Engineer: The target is the MATH domain of Xenopus laevis Speckle-type POZ protein-like: KFSYMWTINNFSFCREETGEVLKSSSFSSGPNDKLKWCLRVNPKGLDDESKDYLSLYLLLVSCPKNEVRAKFKFSLLNSKNEETKAMESQRAYRFVQGKDWGFKKYIRRDFLLDEANGLLPDDKLTLYCEV

The starting binder is a nanobody: QVQLVESGGGLVQPGGSLRLSCAASGFTFNYYRDTWVRQAPGKGPEWIATILSETFILYADSTKGRFTISRDNAKNTLYLQMTSLKPEDTALYYCARDSYGDVGAESLEYRGPGTQVTVSS

Folding the sequences together gives this model.
């Protein structure tokens, strides 16, 4: 229905430890849409089980109704600006304000940081979310 | 056996302050989403605040600036500091904890029985 692109600059210098989070700006489908979302990422995973991964979640920031159901898809943009490493929710998930859904083990950190994979052009990680 | 138990509610005058506590036990406590919710008689639940980390906190517009969520992981305790209380804040306040919303996994939410806050002259 709509998408959001989030570029994290200087990704190799992120000092966040396991459990620490980066969050994007809020976004919506348009200027009149009262549903506000953001992305959150744990560069070194959400917990000890995922410490070797980047965790990635879609978070409902504000909602005028009690809940919203949404399907979503995450992907990365490579150096050729192509979508790769797509993961989809497969079904709609129920969001209330403050609730997130996502992937605790979205992508391995060693794979992401390997320059041969082309996912950090100019040390920028570009996350793409379709809702 | 996991458990959440709220305390600190009571009767307070308009303009007053209260600090609610939510004691957690039985959790292997590192990376949970903790939430305060309130429910007035005859109304549906109203989300107040969620804390994912000390640097990642969300607040409802209705109480933003007046209520502050925090937690002390060493004591396994979640807090809600309420100030400038209004009669409209009268409700049963309860805490909730869920593990995370991992796609394909069951999202288990635990909640306490709540503590009553009454704001009245």
């Amino acid at each position: 229905k709509f998408s959001y692109m989030w570029t994290i600059n200087n990704f190799s210098f992120c000092r966040e430890e396991t459990g620490e989070v980066l969050k994007s700006s809020s976004f919506s489908s348009g200027p009149n849409d009262k549903l506000k979302w953001c992305l959150r990422v744990n560069p070194k995973g959400l917990d000890d089980e995922s410490k070797d991964y980047l965790s990635l979640y879609l978070l409902l920031v504000s909602c005028p109704k009690n809940e919203v159901r949404a399907k979503f898809k995450f992907s990365l943009l490579n150096s050729k600006n192509e979508e790769t490493k797509a993961m989809e929710s497969q079904r709609a998930y129920r969001f209330v304000q403050g609730k997130d859904w996502g992937f605790k083990k979205y992508i391995r950190r060693d794979f992401l940081l390997d320059e041969a994979n082309g996912l950090l052009p100019d040390d920028k990680l570009t996350l793409y979310c379709e809702v | 056996q996991v458990q959440l138990v709220e305390s600190g509610g009571g009767l307070v005058q308009p303009g007053g302050s209260l600090r609610l506590s939510c004691a957690a036990s039985g959790f292997t406590f590192n990376y949970y989403r903790d939430t305060w919710v309130r429910q007035a008689p005859g109304k549906g639940p109203e989300w107040i605040a969620t804390i994912l980390s000390e640097t990642f906190i969300l607040y409802a517009d209705s109480t933003k600036g007046r209520f502050t969520i925090s937690r002390d992981n060493a004591k396994n305790t979640l807090y809600l500091q309420m100030t400038s209380l209004k009669p409209e804040d009268t409700a049963l306040y309860y805490c909730a904890r869920d593990s995370y919303g991992d796609v394909g996994a069951e999202s288990l939410e635990y909640r306490g029985p709540g503590t009553q806050v009454t704001v009245s002259s």

Where do they meet?

Analyst: Numbering each chain sequentially, the binder's CDR3 pairs backbone to backbone with the target strand at Gly102. CDR2 covers target Val21, Lys23, Arg40 and Leu59, while CDR1 reaches target Leu46, Asp47 and Lys99. All structures and binding outcomes here are predictions, without experimental support.

Engineer: Binder Gly104 hydrogen-bonds through its backbone to target Tyr93. Would Gly104 to Ser disrupt binding?

Analyst: Yes, predicted binding suffers, so the starting design remains the baseline. No reliable pose emerges to explain why.

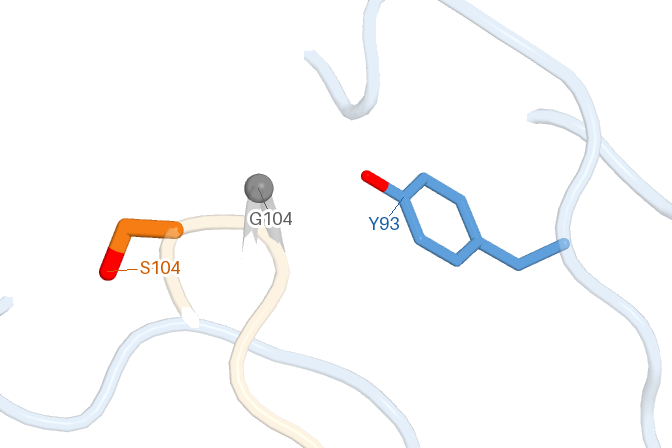
Gly104 to Ser beside target Tyr93, with the old residue gray, the new orange and the target blue. Here and below, any dashes link polar atoms that lie close in one sampled model; the text follows the consensus of the predictions, so the two can differ.

Engineer: Binder Gly101 pairs with the backbone of target Gly102. Should I expect Gly101 to His to leave binding intact, or change it?

Analyst: Change it, for the worse, in the prediction, so the baseline stays. The binder's placement becomes uncertain; perhaps such close pairing leaves little room for a side chain.

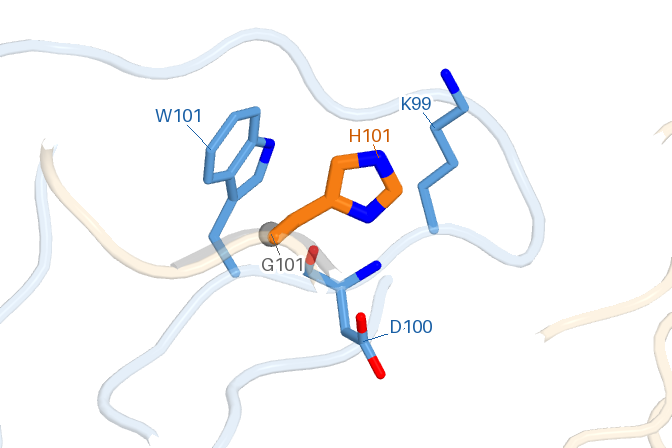
Gly101 to His, with target Lys99, Asp100 and Trp101.

Engineer: Binder Leu58 touches target Leu59, and binder Tyr100 touches target Leu46 and hydrogen-bonds to Lys104. Would Leu58 to Ile with Tyr100 to His tighten or loosen the grip?

Analyst: Tighten it, as modelled, and both enter the baseline. Ile58 only grazes target Val61 and Gly98. His100 sits against target Leu46, Tyr57 and Asp100, hydrogen-bonding to the last, which also gains a backbone bond with binder Gly101. The smaller ring may allow closer strand pairing, though neither change is tested alone.

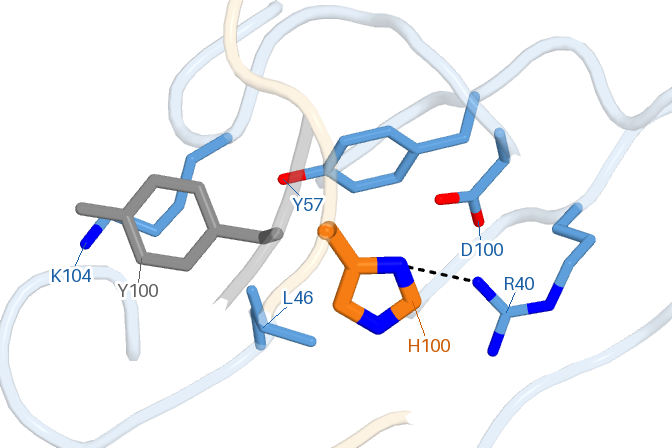
Tyr100 to His, with target Arg40, Leu46, Tyr57, Asp100 and Lys104.

Engineer: Binder Tyr32 has no steady contact, Phe56 now touches target Lys23, Cys38 and Leu59, and binder Ser99's backbone bonds to target Lys99. Rate Tyr32 to Pro, Phe56 to Leu and Ser99 to Asp together: helps, hurts, or neutral?

Analyst: Helps, by prediction, and all three are kept. Pro32 still lacks steady contact, Asp99 keeps the backbone bond, and Leu56 meets target Lys23, Arg40 and Leu59. Binder Asp102 trades a hydrogen bond with target Tyr57 for one with Lys104's backbone. No single change can take the credit.

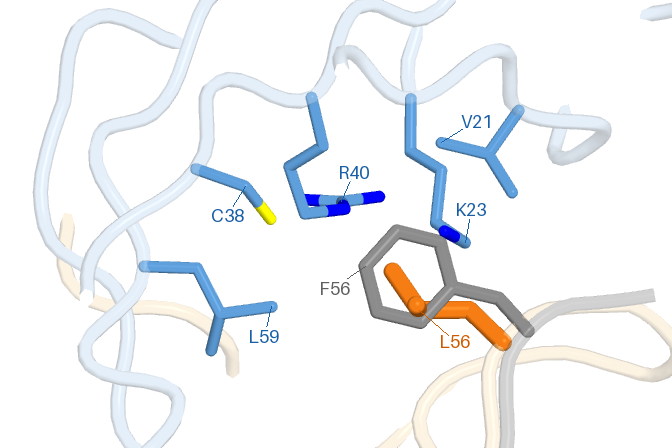
Phe56 to Leu, with target Val21, Lys23, Cys38, Arg40 and Leu59.

Engineer: Binder Leu52 rests on target Leu59. Describe the effect of Leu52 to Ile on predicted affinity.

Analyst: Predicted affinity rises, making this the baseline. Ile52 reaches both target Arg40 and Leu59, and binder Ser53 gains target Val21 as nearby contacts rearrange. Branching closer to the backbone probably fits this surface better.

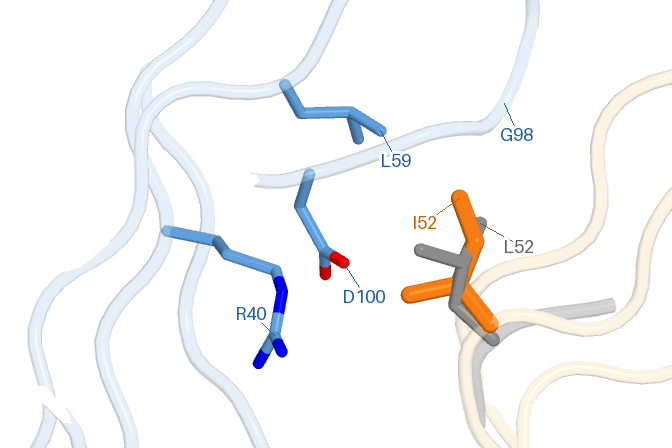
Leu52 to Ile, with target Arg40, Leu59, Gly98 and Asp100.

Engineer: Binder His100 now hydrogen-bonds to target Arg40 and Asp100. Would His100 to Arg disrupt binding?

Analyst: Yes, predicted binding is badly disrupted, and histidine stays. Arg100 forms a salt bridge with target Asp100 but lies near the target's positive Arg40. Repulsion plausibly outweighs the attraction.

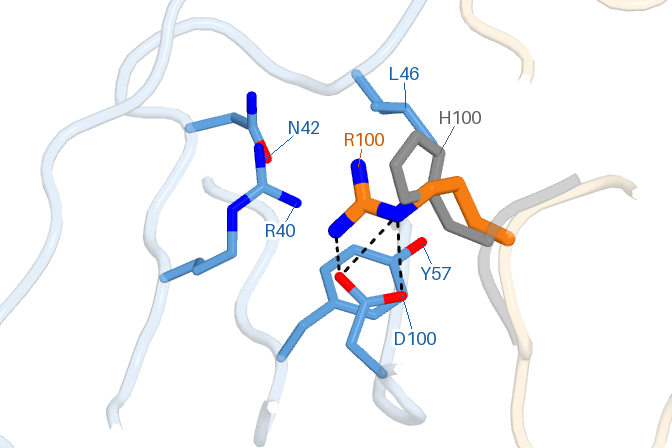
His100 to Arg, with target Arg40, Leu46, Tyr57 and Asp100.

Engineer: Binder Arg33 bonds to target Gly98's backbone and leans on Lys99, while binder Gly104 still bonds to target Tyr93. Should Arg33 to Tyr with Gly104 to Ser leave binding intact, or change it?

Analyst: Change it, much for the worse, computationally, so neither is kept. There is no dependable pose, and since Ser104 is unfavorable by itself in the first trial, Tyr33's share is unclear.

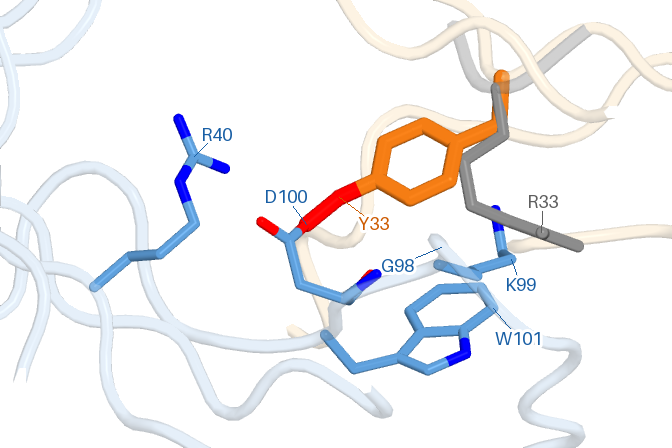
Arg33 to Tyr, the old binder overlaid on the new pose, with target Gly98, Lys99 and Asp100.

Engineer: Would binder Gly104 to Leu, at that same contact with target Tyr93, tighten or loosen the grip?

Analyst: Tighten it, the prediction says, and Leu104 joins the baseline. It loses the hydrogen bond but lies against target Phe103, while binder Asn30 gains a bond to target Asp48's backbone. Leucine likely offers the aromatic ring a nonpolar surface that small, polar serine cannot.

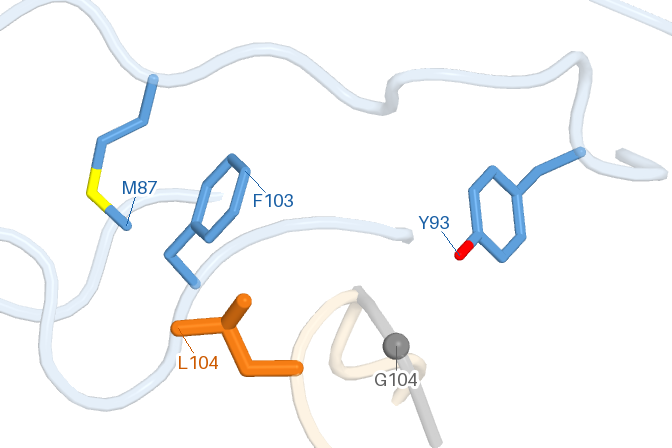
Gly104 to Leu, with target Met87, Tyr93 and Phe103.

Engineer: Binder Arg33 contacts target Gly98 and Lys99, binder Thr55 brushes target Val21, and binder His100 bridges target Arg40 and Asp100. Rate Arg33 to Trp, Thr55 to Ile and His100 to Trp together.

Analyst: Hurts predicted binding greatly, so the baseline stands. No trustworthy pose results. Two bulky rings may crowd polar sites, but this trial cannot separate the changes.

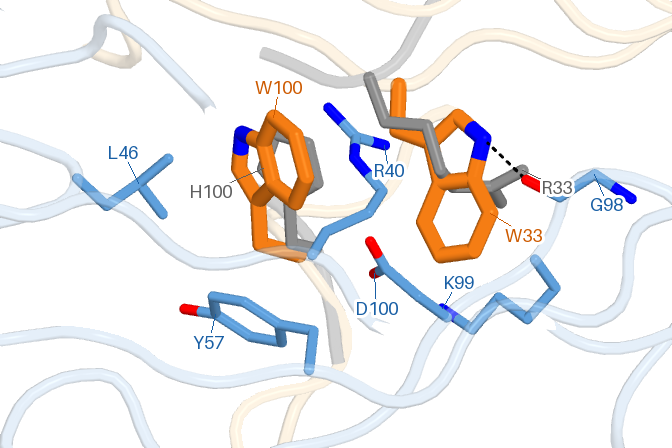
His100 to Trp and Arg33 to Trp, with target Arg40, Tyr57, Gly98, Lys99 and Asp100.

Engineer: Binder Asp102 hydrogen-bonds to target Lys104's backbone. What does Asp102 to Tyr do to predicted affinity?

Analyst: Predicted affinity falls, and aspartate stays. Tyr102 touches and hydrogen-bonds to target Lys104, but binder Leu104 loses target Phe103. The short carboxylate may position the loop better.

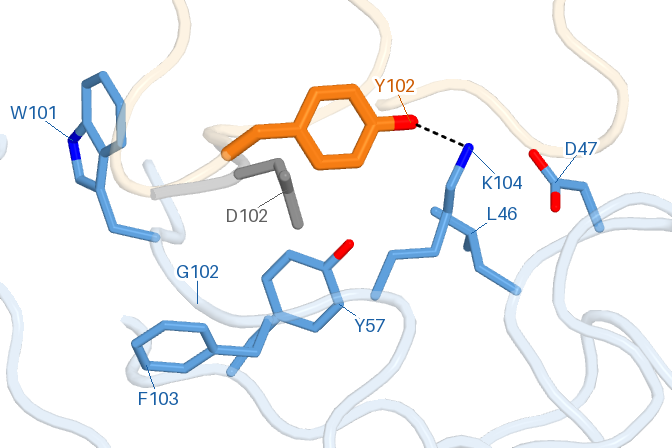
Asp102 to Tyr, with target Tyr57, Phe103 and Lys104.

Engineer: Binder Val103 nestles among target Phe72, Ser89, Tyr93 and Phe103, and pairs with Gly102's backbone. Would Val103 to His disrupt binding?

Analyst: Yes, severely, as modelled, and valine stays. The binder finds no convincing placement. A larger, polar ring probably suits this mostly aromatic pocket poorly.

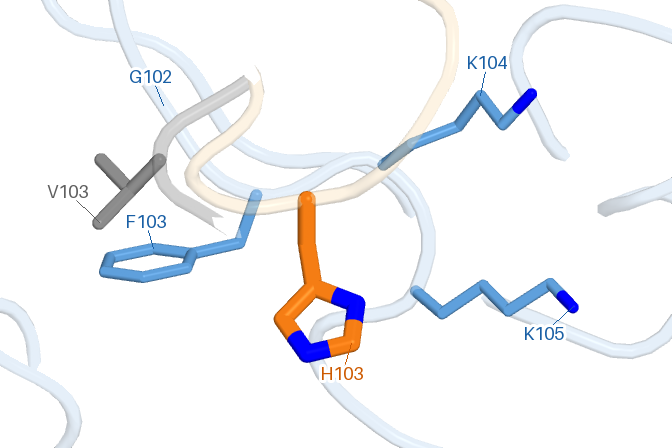
Val103 to His, the old binder overlaid on the new pose, with target Gly102, Phe103 and Lys104.

Engineer: Binder Asn30 contacts target Asp47 and Asp48, while binder Gly101 and Val103 pair with the target strand. Should Asn30 to Tyr, Gly101 to Val and Val103 to Asn leave binding intact?

Analyst: No, expected binding is far worse, and none is kept. The pose is unresolved. Crowding the strand and putting an amide in the pocket are both plausible causes.

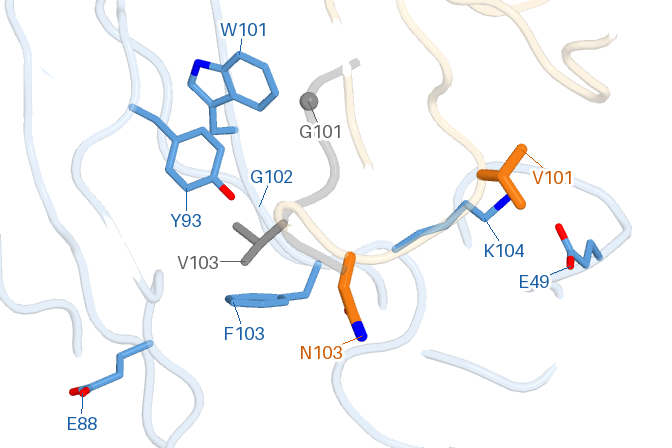
Val103 to Asn and Gly101 to Val, with target Tyr93, Trp101, Gly102 and Phe103.

Engineer: With binder Leu104 in place, His100 still bridges target Arg40 and Asp100. Would His100 to Arg now tighten or loosen the grip?

Analyst: Loosen it sharply, by prediction, leaving the baseline unchanged. This time even the pose is uncertain; repulsion from target Arg40 remains a likely reason.

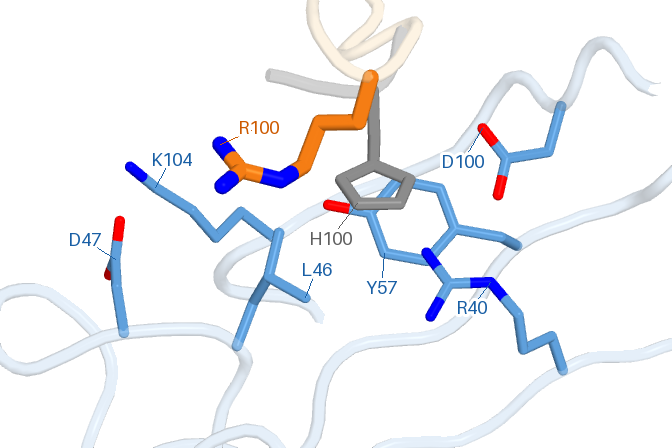
His100 to Arg, with target Arg40, Asp47, Tyr57 and Asp100.

Engineer: Binder Asn30, Arg33 and Asp102 hydrogen-bond to the target backbone at Asp48, Gly98 and Lys104, respectively. Rate Asn30 to Tyr, Arg33 to Ser and Asp102 to Val together.

Analyst: Hurts computed binding heavily, so none carries forward. Tyr30 rests against target Asp47 and Asp48, while Ser33 and Val102 hardly reach the target. Losing all three hydrogen bonds may explain it, though their separate costs are unknown.

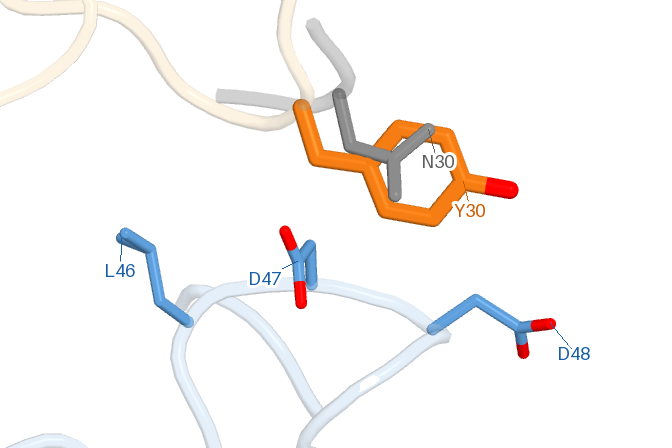
Asn30 to Tyr, with target Leu46, Asp47 and Asp48.

Engineer: Which design comes out best?

Analyst: The one carrying Pro32, Ile52, Leu56, Ile58, Asp99, His100 and Leu104, with a confidently modelled interface and predicted binding far better than the start's: QVQLVESGGGLVQPGGSLRLSCAASGFTFNYPRDTWVRQAPGKGPEWIATIISETLIIYADSTKGRFTISRDNAKNTLYLQMTSLKPEDTALYYCARDDHGDVLAESLEYRGPGTQVTVSS

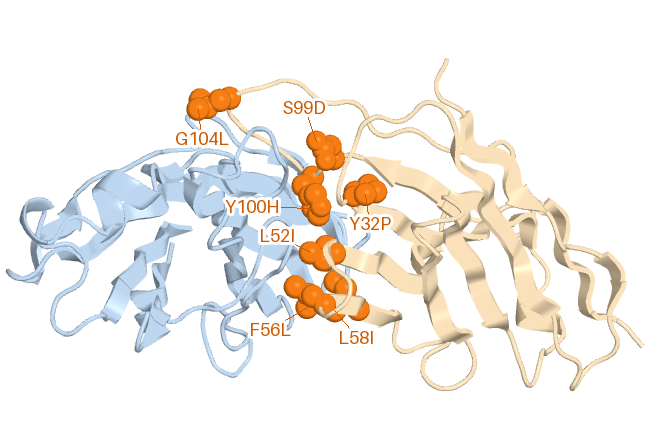
The final complex, with the target pale blue, the binder pale orange and changed side chains as orange spheres.

Engineer: What does this target want from a binder?

Analyst: The predictions favor a CDR3 paired with the target strand at Asp100 and Gly102. On the binder, that means glycine at 101, compact, nonpolar valine at 103 for the aromatic pocket, and leucine at 104 against target Phe103. They favor binder His100 between target Arg40 and Asp100, a short hydrogen-bond acceptor at binder 102, and branched aliphatic CDR2 residues around target Leu59, most clearly binder Ile52. Binder Asn30 and Arg33 look worth keeping for their hydrogen bonds, though neither is changed alone. The predictions disfavor arginine at binder 100, bulk at 101, tyrosine at 102, polar side chains at 103 and serine at 104.